# Side-chain changes in a minibinder against a bacterial response regulatory domain

The target was a bacterial response regulatory domain-containing protein, possibly just one domain of it.

Target sequence: MANEIVLVYSDNSLVRAAIKRAITPSPSPESAPITIKEFATADALRGYFDDKGQAALVIVDGEATPEGGLGLARQLKDEIYQAPPIVGIIAREADRWLATWARVDAIAFHPIDPRALAREVAVLLTQKMVVSSASSQPSH

The site combined a loop spanning target E63 to G68, a helix carrying L70, G71, R74 and Q75, and a stretch from R92 to W101 with two tryptophans, W97 and W101. The binder was a helical miniprotein of 65 residues that faced this surface with its second and third helices and the loop between them.

Starting binder: SEEEELERRIRESVEEAQRMMRQGEDPEEARRILDNAIYQTFRHGIRDRELYDALEELFDEVRRQ

In silico complex, binder last:
């Protein structure tokens, strides 16, 4: 079995590196190993899905520029059939409404707490794995 | 500028949706206008504090419906 694919979007390479350190080779000792695909632009991530790319989870940086990750998350939730779970990283409690609007499945905060992020990722990958084994219908 | 024009159009959309909500007019259209305004704001990297606060307030109003 191939590793679960986790997509990571931020224009900031330090943010992407922090995410990778938190969740590779796996988000917990009990979790299966993952492969990270990094995206520095929202267009590249959209292109991955347009090319029928698969992912078990997506992590978006709400502080990314020029395109904030929560708008991208909302677009993915609206446009992708059975969109993968999404973690939104936000800077402040005051941004929770935007994460709610975007329909992210979990929230993490800047600066990234590696244990908190890894815990959320591990939970979501477990839930995604159960759903994937029950359903495998490609469509769109 | 094109960015200033986009920001102006977004603000006009928010004001329209606020009027519709106050008048009880077509709440589904007000929701669609709000969703597009939020999406356009963050897709284009607009970081205006007043717009952000207006979007949040309108989101809370629409959600309470």

All structures and binding outcomes here were predicted by computation, and none was observed experimentally. Each design was made from, and compared with, the best one so far, called the parent.

## Design 1: H44->W

Under H44->W, the interface was predicted to become weaker. Both side chains, at the end of binder helix 2, only grazed target P66. Elsewhere, binder R43 gained salt bridges to target D43 and E67, while binder Y52 lost its hydrogen bond to target W97. These mixed shifts did not clearly explain the decline, and the change was dropped.

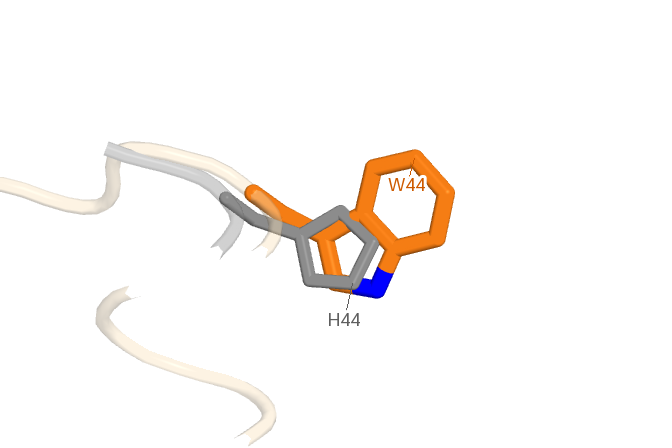
H44->W is shown with the old side chain gray and the new one orange; target residues, blue in close-ups, are too distant to appear here. Throughout, dashed lines are the polar contacts of just the one model drawn; the text follows the consensus of the predictions, so the two can differ.

## Design 2: Y39->L

Y39->L left the binder about as potent as the parent in the prediction. On helix 2, the tyrosine lay against target G71, Q75 and W101 and hydrogen-bonded to Q75. Leucine gave up that bond but kept the packing and also reached target R74, suggesting that covering this patch mattered more than the hydroxyl. The parent kept Y39.

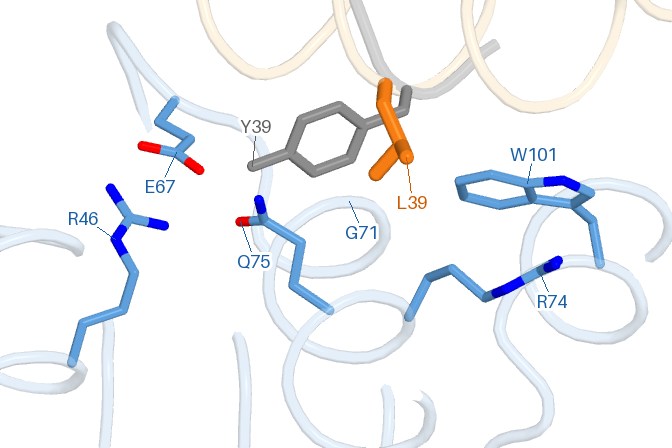
Y39->L is shown with target R46, E67, G71, R74, Q75 and W101.

## Design 3: E56->K

The change E56->K was made in helix 3, and computed binding stayed about the same. Both side chains rested against target W97. Since reversing the charge made little difference, the contact probably relied on the methylene groups that glutamate and lysine share. The parent stayed as it was.

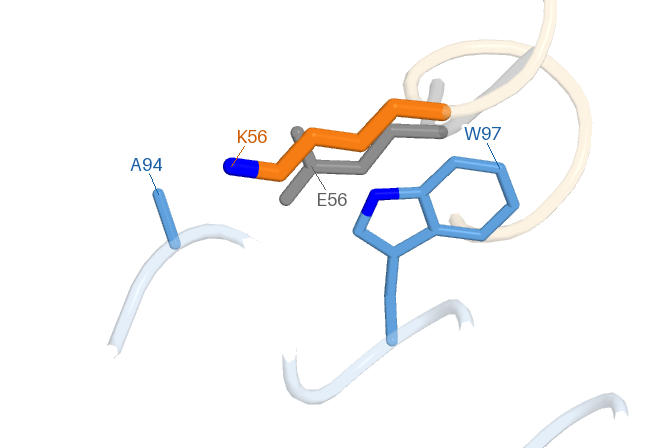
E56->K is shown beside target A94 and W97.

## Design 4: Y52->N

Variant Y52->N was modelled as a poorer binder. This helix 3 tyrosine had hydrogen-bonded to target D95 and W97 and packed against W97, whereas asparagine hardly reached the tryptophan. Although polar, it was probably too short to replace either the ring or the hydroxyl, and it was not kept.

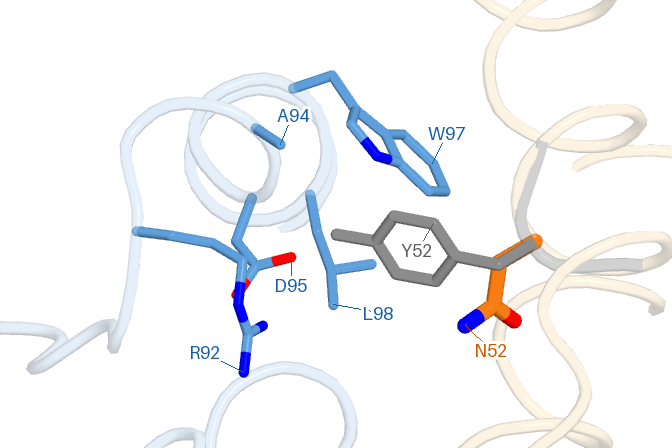
Y52->N is shown with target R92, A94, D95, W97 and L98.

## Design 5: R47->M

With R47->M, the predicted interface weakened. From the binder's loop, arginine had donated a hydrogen bond to the backbone of target A64. Methionine has no side-chain donor and found no lasting contact, which plausibly accounted for the loss. R47 stayed.

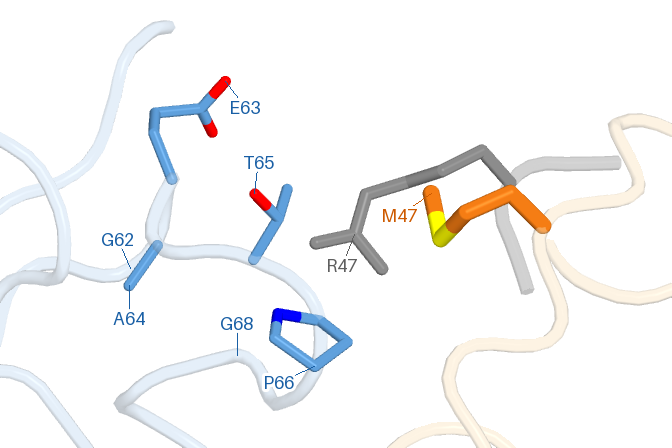
R47->M is shown near target E63, A64, T65 and P66.

## Design 6: Y52->F

Y52->F was predicted to make the binder less potent than the parent. Removing the hydroxyl eliminated the hydrogen bonds to target D95 and W97, and the ring leaned on target L98 instead of W97. Binder F42 picked up contacts with target G71 and W101, but these apparently did not compensate. An aromatic ring alone seemed insufficient, and tyrosine was retained.

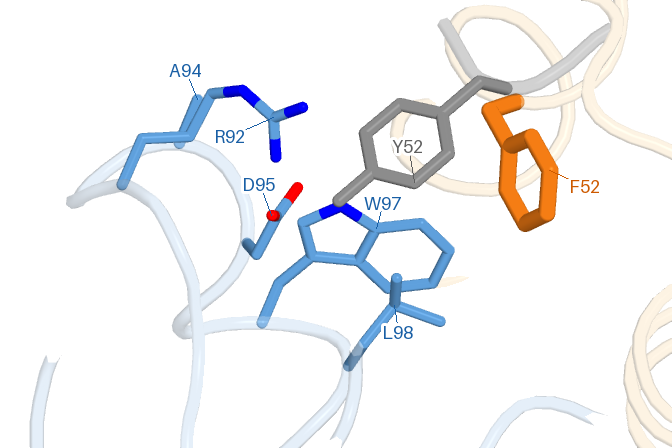
Y52->F is shown with target R92, A94, D95, W97 and L98.

## Design 7: F42->L/L55->F/E56->T

The changes F42->L/L55->F/E56->T were made together, and the computed outcome was a large decline. On helix 2, L42 added target L70, G71 and W101 to the existing L98 contact. On helix 3, F55 pressed against target W97, which leucine had only brushed, and T56 hydrogen-bonded to it.

Binder R43 also gained a salt bridge to target E67, but binder Y52 lost its hydrogen bonds to target D95 and W97. Crowding around W97 was one possible cause, though this design alone could not assign blame. The set was discarded.

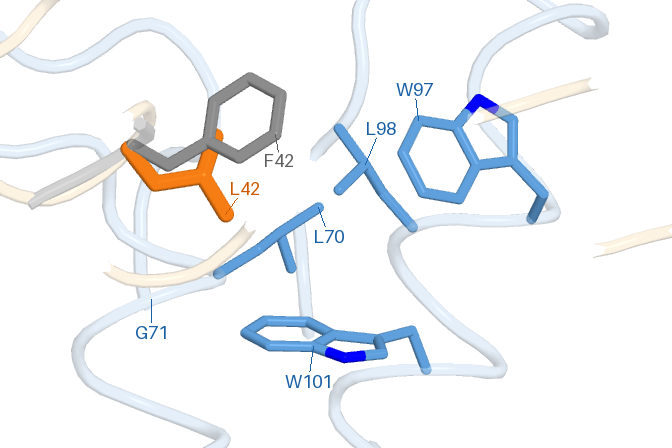
F42->L is shown among target L70, G71, W97, L98 and W101.

## Design 8: F42->L

Variant F42->L behaved as an improved binder in the prediction and became the parent. Leucine preserved the backbone hydrogen bond to target G68 and nestled among target L70, G71, L98 and W101, where phenylalanine had packed only against L98. The smaller, branched side chain probably fitted this hydrophobic patch better.

The gain came even though binder Y52 shifted its packing from target W97 to L98 and lost its hydrogen bonds to D95 and W97. It also pointed to L55->F, E56->T or their interplay with L42 as the trouble in design 7.

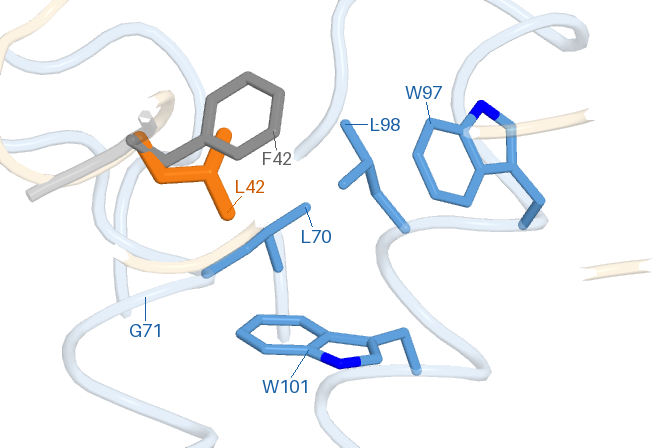
F42->L is shown with target L70, G71, W97, L98 and W101.

## Design 9: L55->A

Under L55->A, the modelled interface became weaker. In the new parent, L55 packed against target W97, and alanine scarcely reached it. Binder R47 also lost its bond to the target A64 backbone. Reduced hydrophobic cover on the tryptophan was a likely contributor, and L55 stayed.

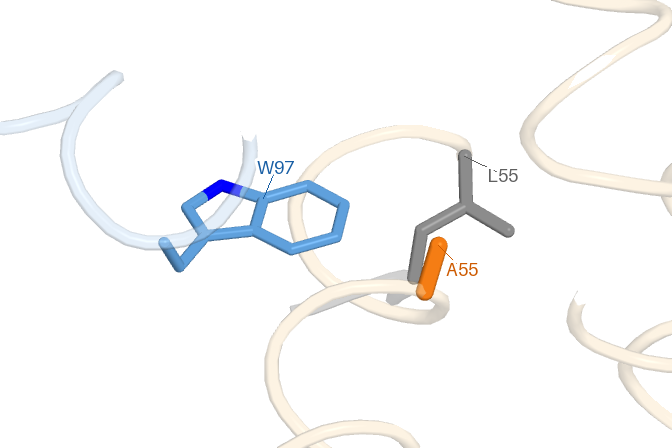
L55->A is shown beside target W97.

## Design 10: E28->D

E28->D was expected to leave the binder about as potent as the parent. Neither residue at this helix 2 position made a persistent contact with the target, so shortening the side chain while keeping its charge presumably disturbed little. The change was not carried forward.

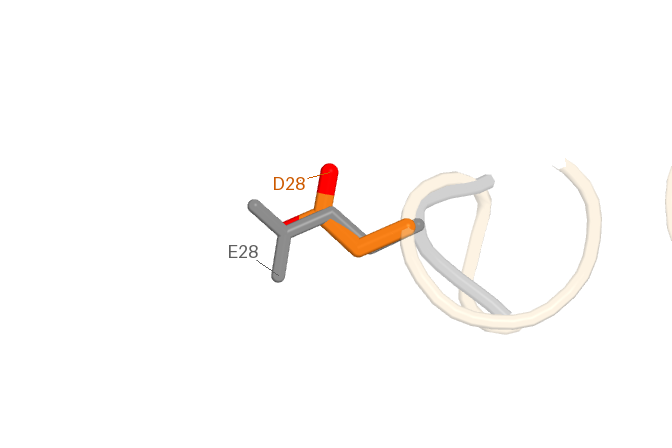
E28->D is shown with no target residue near enough to draw.

## Design 11: R43->K/R49->D/E56->K

The binder received R43->K/R49->D/E56->K, and the predicted outcome was an improvement. On helix 2, K43 still lay against target E67 and near the positive target R46, but lacked arginine's salt bridge to E67. On helix 3, R49 had sat close to target R92, and aspartate removed that like-charge pairing without forming a stable contact itself. K56 kept the packing against target W97.

Binder Y52 gained hydrogen bonds to target R92, D95 and the A94 backbone, while binder R47 lost its bond to target A64. Relief of repulsion near R92 was a plausible explanation, but neither R49->D nor R43->K was tested alone. All three changes entered the new parent.

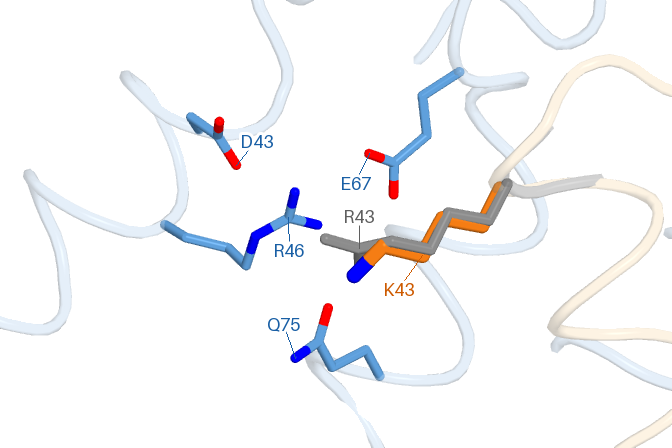
Binder R43->K is shown with target D43, R46, E67 and Q75.

## Design 12: K43->R/R47->L/Y52->F

Variant K43->R/R47->L/Y52->F was computed to be a poorer binder and was dropped. Binder R43 made the same contacts as lysine, and L47 lost arginine's glancing approach to target E63 and T65. F52 kept only its packing against target L98, giving up hydrogen bonds to R92, A94, D95 and W97. The missing hydroxyl was the likeliest cause given design 6, although it was not isolated here.

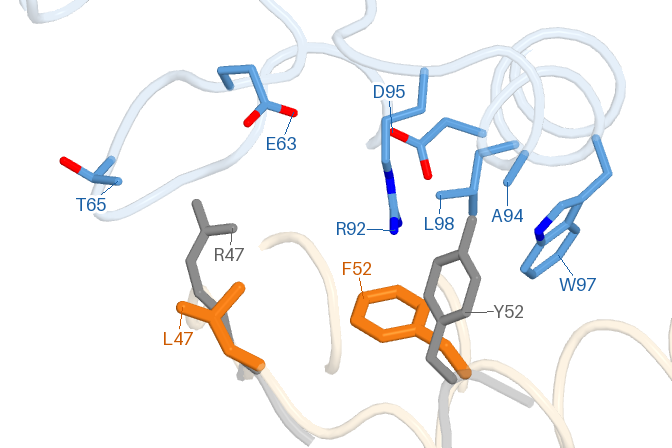
Y52->F and R47->L are shown with target E63, T65, R92, A94, D95, W97 and L98.

## Design 13: D35->L

With D35->L, the interface was predicted to become far weaker. This helix 2 aspartate had formed a salt bridge with target R74 and a hydrogen bond with target W101. Leucine could make neither and only skimmed both residues. So large a loss from a single change suggested that the carboxylate was a main anchor, and D35 was retained.

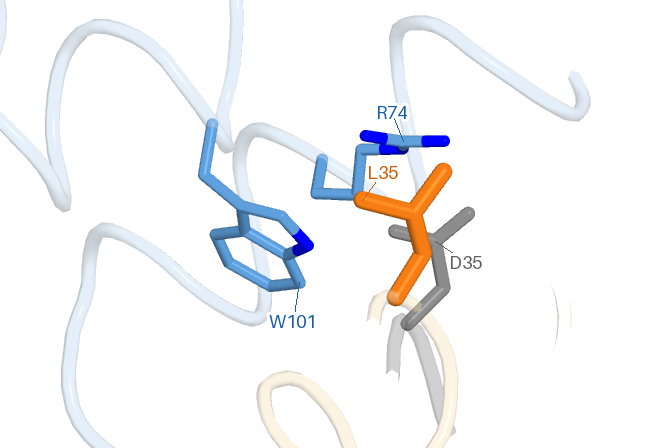
D35->L is shown beside target R74 and W101.

## Design 14: L42->M/Y52->T/L55->R

L42->M/Y52->T/L55->R rendered the binder far less potent in the model. M42 kept most of leucine's contacts but lost target W101. T52 lost all of tyrosine's hydrogen bonds and made only marginal contact with target W97. R55 still lay against W97, though it brought a charge to a hydrophobic contact. Any of these could have contributed, and none was kept.

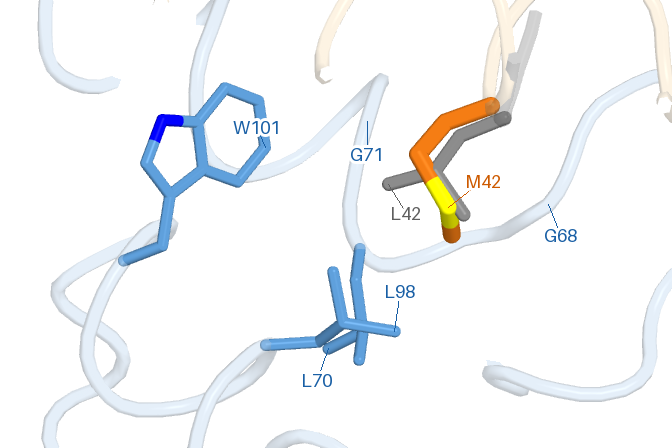
L42->M is shown with target G68, L70, G71, L98 and W101.

## Design 15: I38->V/L55->Y/R63->F

The changes I38->V/L55->Y/R63->F were introduced, and predicted binding fell steeply. On helix 2, I38 had spanned target W97 and W101, while the shorter valine reached only W101. Y55 stayed against W97, and binder F63 met W101 where arginine had brushed target T100.

Binder L42 also lost target L70, and Y52 lost its bonds to target R92 and A94. The added rings may have displaced the helices, but their effect could not be separated from valine's. The parent was unchanged.

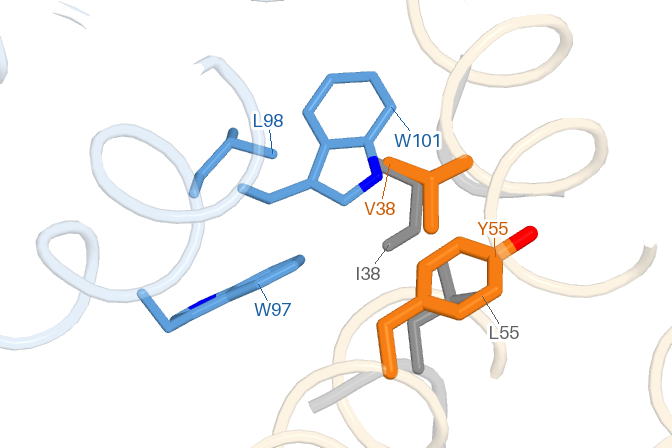
I38->V and L55->Y are shown with target W97, L98 and W101.

## Design 16: R63->E

Variant R63->E was modelled as roughly equivalent to the parent. Near the end of binder helix 3, arginine had only grazed target T100, and glutamate made no lasting contact. Charge seemed to matter little at this edge of the interface, and R63 stayed.

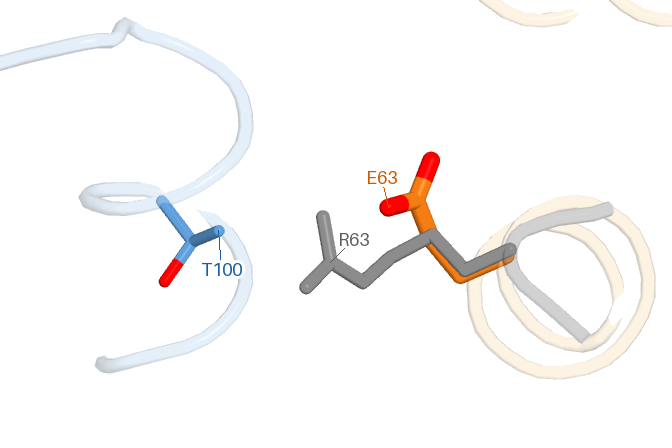
Binder R63->E is shown near target T100.

## Design 17: Y39->N/Q40->T/L55->A

Under Y39->N/Q40->T/L55->A, the computed interface became much weaker. N39 kept target W101 but lost G71 and Q75, both of which leucine had covered in design 2. Binder position 40 had no persistent target contact either way, and A55 again fell short of target W97. Lost packing at position 39 probably compounded the cost already seen for L55->A. The set was discarded.

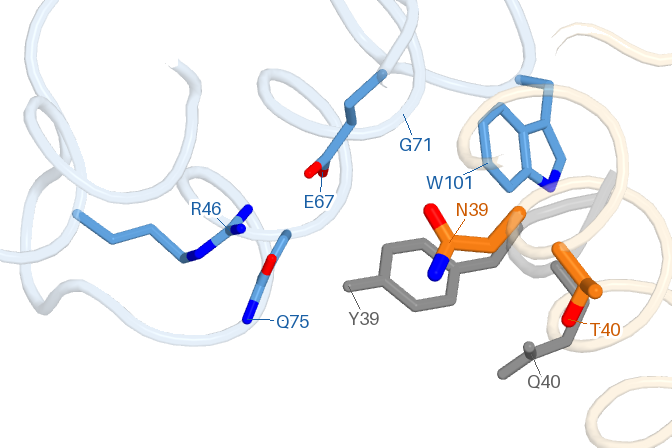
Y39->N and Q40->T are shown with target R46, E67, G71, Q75 and W101.

## Design 18: D35->Y/L42->Y/K56->V

D35->Y/L42->Y/K56->V was predicted to make the binder far less potent and was not kept. The binder could not be placed reliably on the target, so its new contacts were unknown. Losing the D35 salt bridge to target R74 was a likely factor, and tyrosine may have been too bulky for the patch L42 had filled. The effect of replacing K56 against target W97 was unclear.

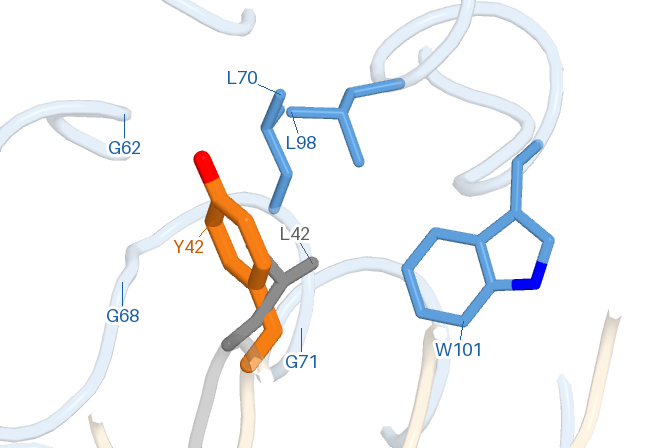
L42->Y is shown with target G62, G68, L70, G71, L98 and W101.

## The resulting binder and the target's preferences

The best design overall was design 11, which carried F42->L/R43->K/R49->D/E56->K relative to the start. It was predicted to bind better than the starting binder, and its interface was modelled with confidence.

Final binder: SEEEELERRIRESVEEAQRMMRQGEDPEEARRILDNAIYQTLKHGIRDDELYDALKELFDEVRRQ

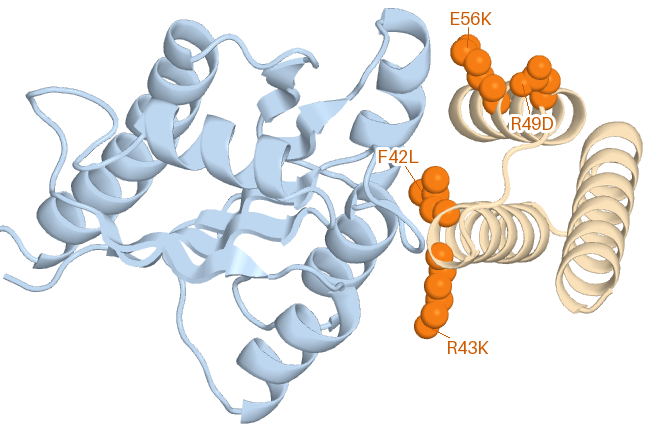
The whole final complex is shown with the target pale blue, the binder pale orange and the side chains that differ from the start as orange spheres.

The predictions favored a hydrophobic center flanked by polar anchors. On one side, binder D35 supplied a carboxylate for target R74 and W101. On the other, binder Y52 offered both a ring and a hydroxyl to the stretch from target R92 to L98, and every design that replaced it fared worse.

Between them, leucine suited binder position 42 better than phenylalanine, while I38, L55 and F59 covered the target's tryptophans. Binder position 39 accepted tyrosine or leucine, both large enough to reach target G71 and Q75. The backbones of binder L42 and G45 hydrogen-bonded to target G68 and P66, and arginine was preferred to methionine at binder position 47, although its contact was faint in the final complex.

The edges were more forgiving, with charge reversals tolerated at binder positions 56 and 63, and K43, D49 and K56 favored as a set, possibly because D49 removed a positive charge near target R92. The predictions argued against removing either polar anchor or shrinking L55. Less certainly, since these changes came only in combinations, they also disfavored smaller residues at binder positions 38 and 39, and aromatic or charged ones at 55.